# A nanobody against Smoothelin-like protein 1

The site on Smoothelin-like protein 1 from Thoracicalcarea poses a problem of mixed chemistry. Its helices and loops present aromatic and aliphatic side chains beside polar groups and exposed backbone. A binder has to cover the nonpolar surface while replacing the hydrogen bonds that any buried polar atom loses with water.

Target sequence: MLFWVQCRLRDYKTIKVENFSTSWADGMAFCALIHHFFPDAFDFNKLDPRNRRYNFDLAFRTADQRAGIFPLLDADDMVSMEKPDWKSVFAYIQSIYAVLK

Starting nanobody: QVQLVESGGGLVQAGGSLRLSCTASGYSGSFHQWAWYRQAPGKERELVAAINILGITKYADSVKGRFTISRDNTKNTVSLQMDSLKPEDTAVYYCNARGIRRETRPLLDFWGQGTQVTVSS

Co-folded model of the target and the binder:
Amino acid sequence: MLFWVQCRLRDYKTIKVENFSTSWADGMAFCALIHHFFPDAFDFNKLDPRNRRYNFDLAFRTADQRAGIFPLLDADDMVSMEKPDWKSVFAYIQSIYAVLK
Amino acid sequence: QVQLVESGGGLVQAGGSLRLSCTASGYSGSFHQWAWYRQAPGKERELVAAINILGITKYADSVKGRFTISRDNTKNTVSLQMDSLKPEDTAVYYCNARGIRRETRPLLDFWGQGTQVTVSS
């Protein structure tokens, strides 16, 4: 799974995914992964890592609207946590993989 | 042509149970997501439960602990077990199935015609 994500994101030079927790904390990795599959959905280069809630909402909404991937993560929960729960992140990424691989 | 057909609705006393079922025909693949929605008269349609292809579930807070969603991929069927029913659960229940075509990746979104659930006090 980690290798698959890294391969999908090889053209996203500002994004480094090393785990299923802290690498996803600012929402930018989620946005990059969804943008990889739907590059016309939003402008990735205008995103700001500091806008964590916006990034989570954008990624989760886009995945649902464009691919029918039900959000398993809550943006409010994600921004309230210092470290994302790795099991929850992994489950959501598996659901993306199952649909878009 | 894809069709979703709900069954198992009806009239039940408060505290009772019903099991809804929805079967898809005319679709050659597996859906990556099933959901149940409900709509009471004069209300907006609301999500009740969803289950994805990995078997991960999500429930509305109002039904959590009382309702259980399950799927059978071999029969293209989703079920909703409804226990401890309340008058507030009275609504038309709709099944929803979502898939994506591999080649073009368009979202496929199908809805049943609905089944009435009535919970008497």
């Amino acid at each position: 799974m980690l290798f698959w994500v890294q391969c999908r994101l090889r053209d996203y030079k500002t994004i480094k995914v090393e785990n299923f927790s802290t690498s996803w904390a600012d929402g930018m990795a989620f946005c990059a992964l969804i943008h990889h599959f739907f590059p016309d959905a939003f402008d990735f280069n205008k995103l700001d890592p500091r806008n964590r809630r916006y990034n989570f909402d954008l990624a989760f909404r886009t995945a649902d609207q464009r691919a029918g991937i039900f959000p398993l993560l809550d943006a409010d929960d994600m921004v309230s946590m210092e470290k994302p729960d790795w099991k929850s992140v992994f489950a959501y990424i598996q659901s993306i993989y199952a649909v878009l691989k | 042509q894809v069709q979703l057909v709900e069954s198992g609705g009806g009239l039940v006393q408060a505290g009772g149970s019903l099991r809804l079922s929805c079967t898809a025909s005319g679709y050659s693949g597996s859906f990556h997501q099933w959901a149940w929605y409900r709509q009471a008269p004069g209300k907006e349609r609301e999500l009740v439960a969803a289950i994805n292809i990995l078997g991960i579930t999500k429930y509305a807070d109002s039904v959590k602990g009382r309702f259980t969603i399950s799927r059978d991929n071999t029969k293209n069927t989703v079920s909703l077990q409804m226990d401890s029913l309340k008058p507030e659960d009275t609504a038309v229940y709709y099944c929803n199935a979502r898939g994506i075509r591999r080649e073009t990746r368009p979202l496929l979104d199908f809805w049943g015609q609905g089944t009435q659930v009535t919970v008497s006090s």

Residues are numbered sequentially along each chain, without an antibody numbering scheme. All structures and effects on binding are computed, not measured. Each step is compared with the parent sequence, the best design up to that point, and every mutation is in the nanobody.

## Step 1: L54V

With L54V in place, predicted binding is far weaker than for the parent sequence. Leu54, in CDR2, rests against the target's helical Gln94 and Ser95. Valine is shorter and branches nearer the backbone, so it may fall short of that helix, although the variant has no reliable pose to confirm this. Leucine stays.

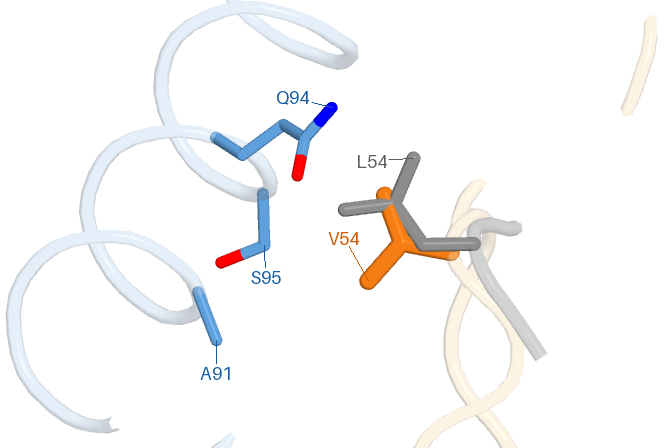
L54V near target Ala91, Gln94 and Ser95, with the old side chain gray, the new one orange and the target's residues blue. The close-ups each come from a single predicted structure, whose polar contacts are dashed; the text goes by what most predictions agree on, which may be fewer bonds.

## Step 2: A50K, L54F, R98K and I100V

As a variant of the parent sequence, this combination is predicted to be a much weaker binder, and it is dropped. In the parent, Ala50 touches the target's Phe70 and Leu54 meets its helix. In CDR3, Arg98 forms a salt bridge with target Asp64, while Ile100 covers Ala67 and Val99. Lysine at 50 puts a long, charged chain beside a nonpolar ring, but the variant's placement is uncertain and no single mutation can be blamed.

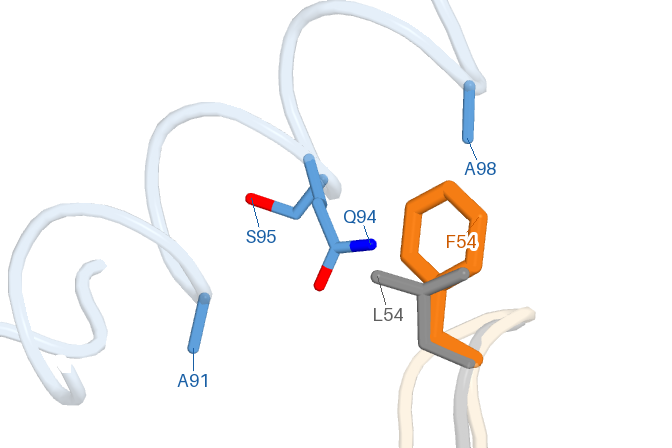
L54F, laid onto the earlier design's pose, near target Ala91, Gln94, Ser95 and Ala98.

## Step 3: Q33S and I100Y

In silico, the affinity of the Q33S, I100Y variant improves greatly over the parent sequence. Ser33, in CDR1, still touches target Phe70 but gives up glutamine's hydrogen bond to its backbone. Tyr100 keeps isoleucine's contacts with target Ala67 and Val99 and extends to Phe38 and Leu100, while the binder's Arg98 settles against Gly68. A broad ring plausibly covers this nonpolar patch better, though the two mutations cannot be separated. Both are carried forward.

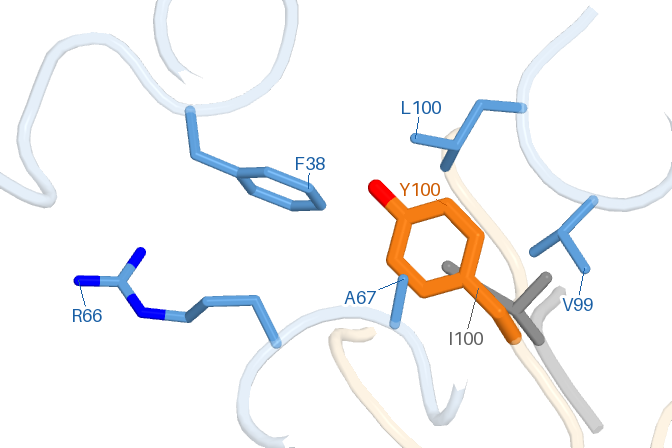
I100Y among target Phe38, Arg66, Ala67, Val99 and Leu100.

## Step 4: S33L and Y100P

For S33L with Y100P, the model expects binding to fall sharply, and it cannot place the variant with confidence. Leucine may crowd the target's Phe70, where serine fits. Proline lacks tyrosine's reach across the Phe38 patch and constrains the CDR3 backbone. Either could be responsible, and neither is kept.

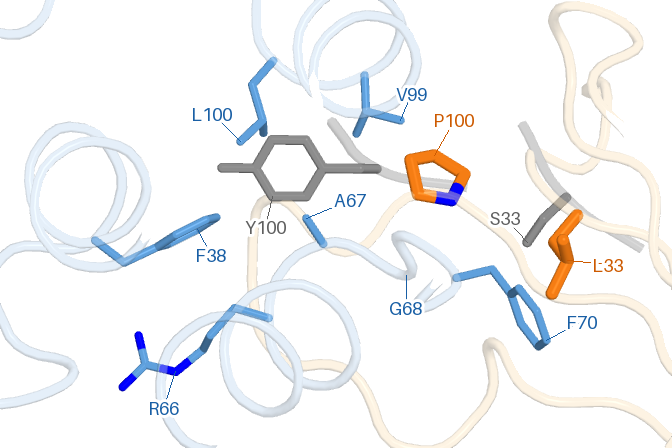
Y100P and S33L with target Phe38, Arg66, Ala67, Gly68, Phe70, Val99 and Leu100.

## Step 5: N52Y

Relative to the parent sequence, N52Y makes the nanobody a far poorer binder in the prediction. Asn52, in CDR2, lies against the target's Phe70. No dependable complex emerges with tyrosine, perhaps because its ring needs more room than this position offers. Asparagine stays.

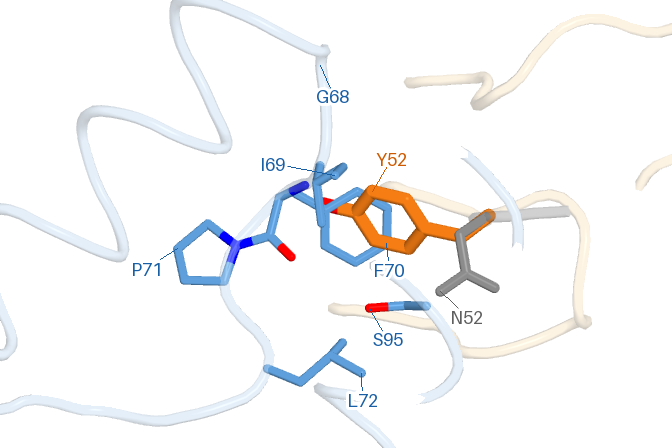
N52Y, laid onto the earlier design's pose, near target Gly68, Ile69, Phe70, Pro71, Leu72 and Ser95.

## Step 6: I51S, L54Y, I56P and Y100W

It seems from the model that these mutations together are strongly unfavorable to binding. Ile51 only grazes target Phe70, but Leu54 lies along Gln94, Ser95 and Ala98, Ile56 covers Leu72, and Tyr100 spans the Phe38 patch. The variant enlarges two of these side chains and puts proline into CDR2. Its pose is unresolved, so the cause remains open, and the set is discarded.

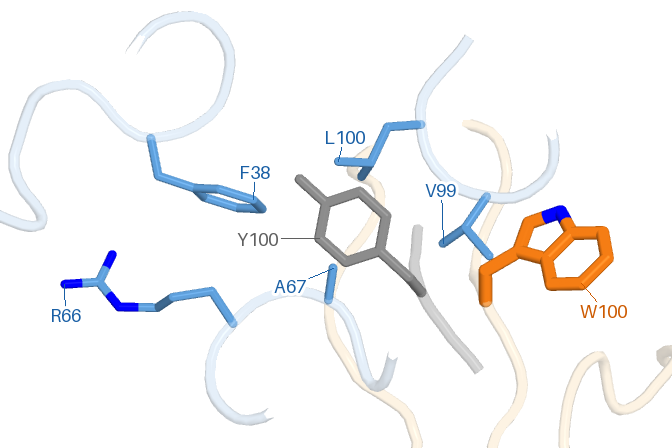
Y100W near target Phe38, Arg66, Ala67, Val99 and Leu100.

## Step 7: K58F

With K58F in place, computed binding is much weaker than for the parent sequence. The binder's Lys58, on the CDR2 side, leans on target Phe70 and hydrogen-bonds to the backbone of Pro71. Phenylalanine has neither the flexible chain nor the donor group, which may explain why no convincing pose is found. Lysine stays.

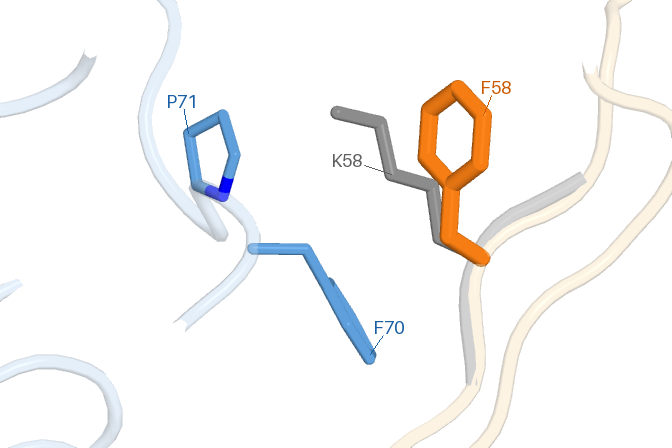
K58F, laid onto the earlier design's pose, beside target Phe70 and Pro71.

## Step 8: I56F

As a variant of the parent sequence, I56F is predicted to be a stronger binder. Isoleucine at this CDR2 position touches only target Leu72, whereas phenylalanine also reaches Ala91, apparently bridging nonpolar groups on a loop and a helix. The binder's Asn52 gains a hydrogen bond to target Ser95, while Leu54 leaves Ser95 and Lys58 loses its bond to Pro71. Phe56 is carried forward.

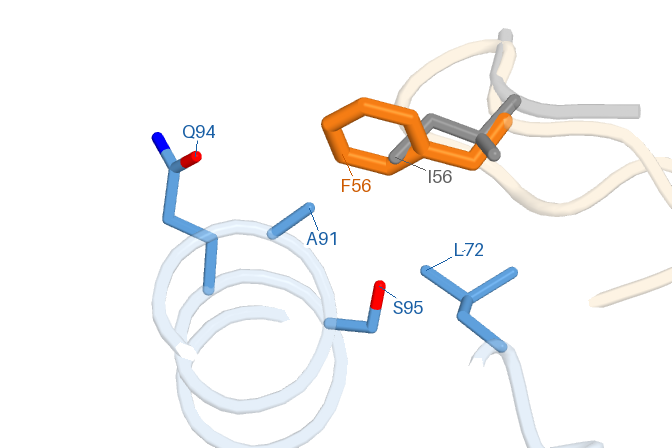
I56F near target Leu72, Ala91, Gln94 and Ser95.

## Step 9: S30I

In silico, the S30I variant's affinity improves over the parent sequence. Neither residue at this CDR1 position makes lasting contact with the target. Elsewhere, the binder's His32 gains a hydrogen bond to the Ala67 backbone, Ile53 meets Val99 and Leu54 returns to Ser95, but Tyr100 slips off Phe38, Val99 and Leu100. These trades do not clearly explain the gain. Ile30 is kept.

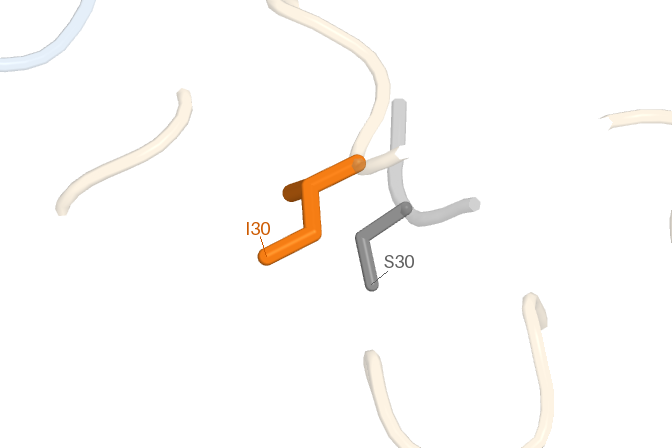
S30I, with no target residue close enough to be drawn.

## Step 10: H32G

For H32G, the model expects binding to fall steeply. His32, in CDR1, hydrogen-bonds to the target's Ala67 backbone and lies against Val99; glycine does neither. The neighboring Ser33 also loses a bond to the Gly68 backbone, and Ile53 and Leu54 lose contacts. Arg98 and Tyr100 gain some, but these apparently cannot replace a ring that serves both polar and nonpolar partners. Histidine stays.

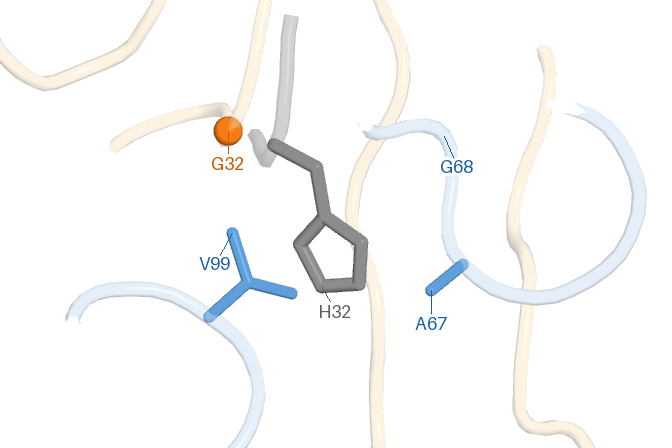
H32G beside target Ala67, Gly68 and Val99.

## Step 11: R105G

Relative to the parent sequence, R105G makes a much poorer predicted binder, with no well-defined pose. Arg105, in CDR3, hydrogen-bonds to the backbone of target Phe37 and rests on Phe38. Glycine removes that side chain and adds flexibility, which the loop as it stands may tolerate badly. The mutation is set aside.

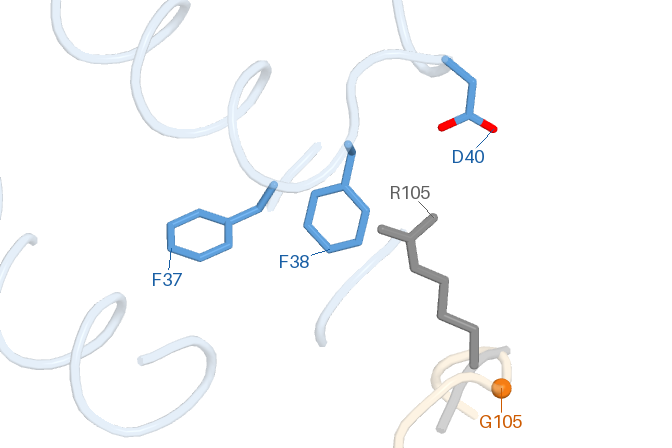
R105G, laid onto the earlier design's pose, near target Phe37, Phe38 and Asp40.

## Step 12: N52Q, R98F, Y100Q and R105S

It seems that this set is highly unfavorable to modelled binding. In the parent sequence, Asn52 bonds to target Ser95, Arg98 to the side chain and backbone of Asp64, Tyr100 to the Arg66 backbone and Arg105 to the Phe37 backbone. Phenylalanine cannot form the salt bridge, but with so much changed and no trustworthy pose, the loss cannot be apportioned. None is kept.

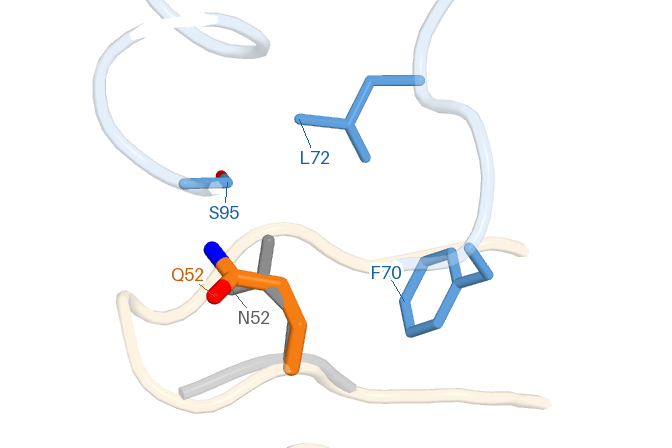
N52Q, laid onto the earlier design's pose, near target Phe70, Leu72 and Ser95.

## Step 13: G55L

With G55L in place, predicted binding is weaker than for the parent sequence. Position 55, in CDR2, stays clear of the target with either residue. Its neighbors Ile53 and Leu54 lose hold of target Val99 and Ser95, suggesting a shift in the loop. Lys58 regains its bond to Pro71, and Tyr100 trades its Arg66 bond for contact with Phe38 and Val99. The parent is unchanged.

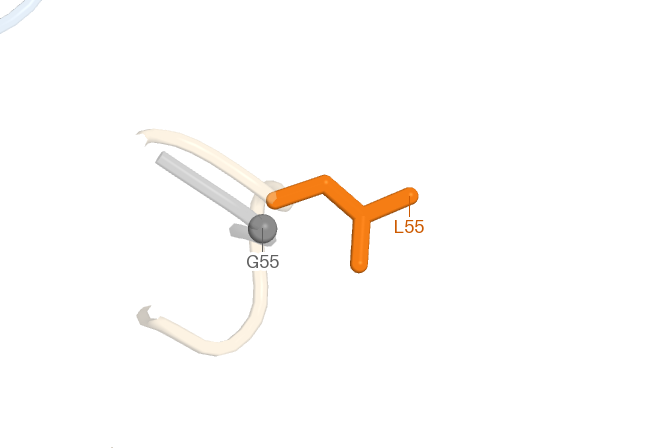
G55L, with no target residue within drawing range.

## Step 14: G55L and R101L

As a variant of the parent sequence, G55L with R101L is expected to bind far more weakly. Neither Gly55 nor Arg101, in CDR3, touches the target consistently, and the variant docks without confidence. Losing Arg101 seems to add to the cost of G55L, for reasons the contacts do not reveal. The pair is dropped.

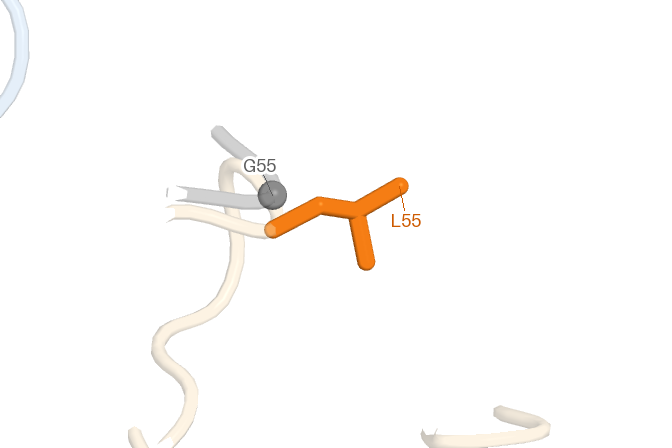
G55L in the double variant, with no target residue near enough to show.

## Step 15: G55L, G99D, R105G and P106I

In silico, this variant's affinity improves over the parent sequence. None of the new residues holds steady contact with the target, and Arg105's interactions with Phe37 and Phe38 disappear. Tyr100 now packs against target Phe38, Arg66 and Val99, while His32 loses its Ala67 bond and Ile53 and Leu54 lose contacts.

G55L and R105G each lower predicted binding alone, so their effects depend on context. Moving a glycine and removing a proline may reshape CDR3, but no mutation can be singled out. All four are carried forward.

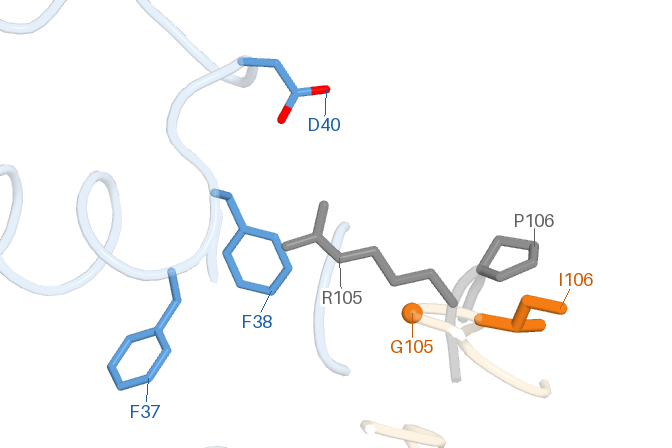
R105G and P106I near target Phe37, Phe38 and Asp40.

## Step 16: Y100F

For Y100F, the model expects binding to hold. Phenylalanine touches the same target residues as tyrosine: Phe38, Arg66, Ala67, Val99 and Leu100. The ring therefore appears to do the work here, with little help from the hydroxyl. The parent sequence keeps tyrosine.

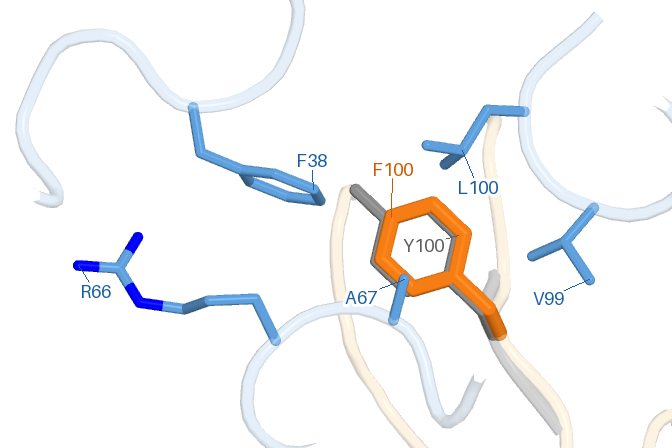
Y100F among target Phe38, Arg66, Ala67, Val99 and Leu100.

## Step 17: A50M and L54S

Relative to the parent sequence, A50M with L54S gives a far poorer predicted binder. Met50 still touches target Phe70, and the binder's Leu47 joins it, but Ser33 and Asn52 lose that ring, as though displaced by the added bulk. Ser54 only brushes target Ala98, where leucine covers Gln94 and Ala98. Both changes may contribute, and both are discarded.

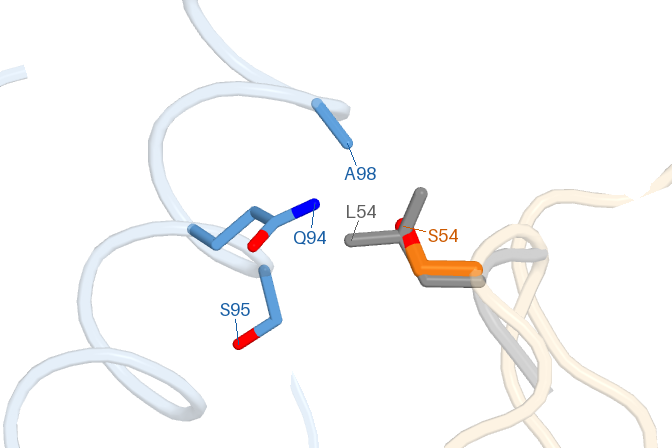
L54S beside target Gln94, Ser95 and Ala98.

## Step 18: N52S

It seems that N52S is unfavorable to computed binding. Serine keeps contact with target Phe70 but loses the hydrogen bond to Ser95, probably because it is too short. New contacts from Phe56 to target Gln94 and from Lys58 to the Pro71 backbone do not compensate. Asparagine stays.

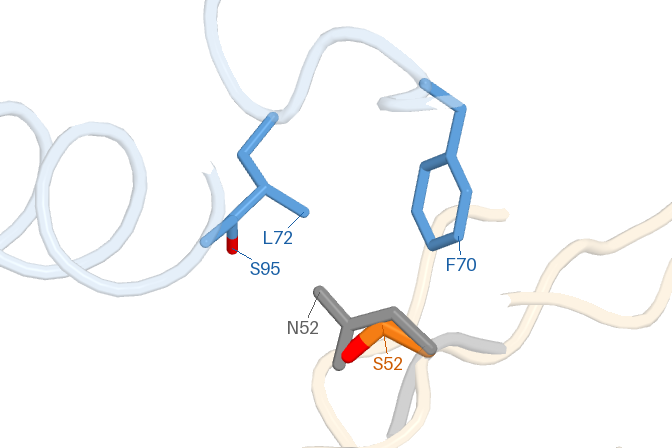
N52S near target Phe70, Leu72 and Ser95.

## Step 19: I53L and F56Y

With I53L and F56Y in place, predicted binding is about the same as for the parent sequence. Leu53 loses isoleucine's faint contact with target Ala98. Tyr56 retains Leu72 and Ala91 and adds packing and a hydrogen bond with Gln94, while Lys58 bonds to the Pro71 backbone. The new bonds may merely replace bonds to water. The parent is retained.

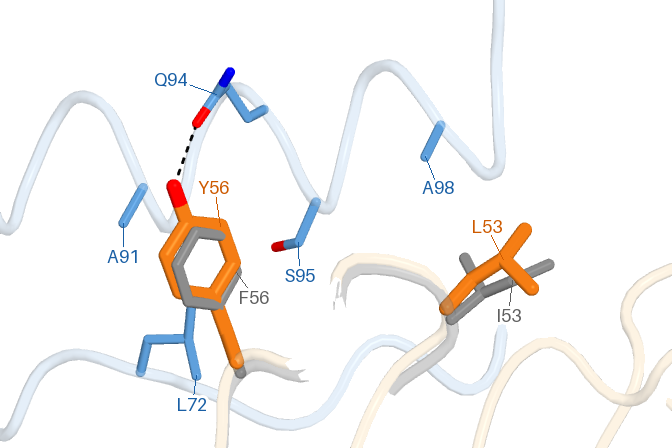
F56Y and I53L near target Leu72, Ala91, Gln94, Ser95 and Ala98.

## The resulting design

The best design comes from step 15 and carries S30I, Q33S, G55L, I56F, G99D, I100Y, R105G and P106I. It is predicted to bind far better than the starting nanobody, with a confidently modelled interface.

Final sequence: QVQLVESGGGLVQAGGSLRLSCTASGYSGIFHSWAWYRQAPGKERELVAAINILLFTKYADSVKGRFTISRDNTKNTVSLQMDSLKPEDTAVYYCNARDYRRETGILLDFWGQGTQVTVSS

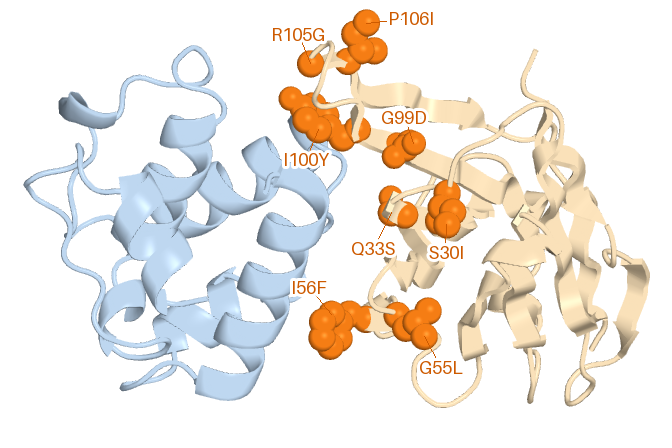
The whole final complex, with the target pale blue, the binder pale orange and side chains that differ from the start as orange spheres.

## What this target wants from a binder

The predictions favor aromatic rings at two binder positions. Tyrosine or phenylalanine at 100 covers the target patch around Phe38, Ala67, Val99 and Leu100, and phenylalanine at 56, or apparently tyrosine, spans Leu72 and Ala91. Around the target's Phe70 they favor compact Ser33, Ala50 and Asn52, the last reaching Ser95, together with flexible Lys58.

The favored design also keeps His32 against target Val99, Leu54 against Gln94 and Ala98, and Arg98 paired with Asp64. Its Arg102 bonds to the backbone of target Leu100 and Lys101, and Leu107 lies along Arg66 to Gly68, though neither is varied here.

The predictions argue against aromatic rings at 52 or 58, shorter side chains at 52 or 54, and glycine at 32. Added bulk at 33 or 50 is suspect, but is tried only alongside other mutations. Loop positions away from the target also affect predicted binding, and changes such as G55L and R105G are best judged together with the rest of the sequence.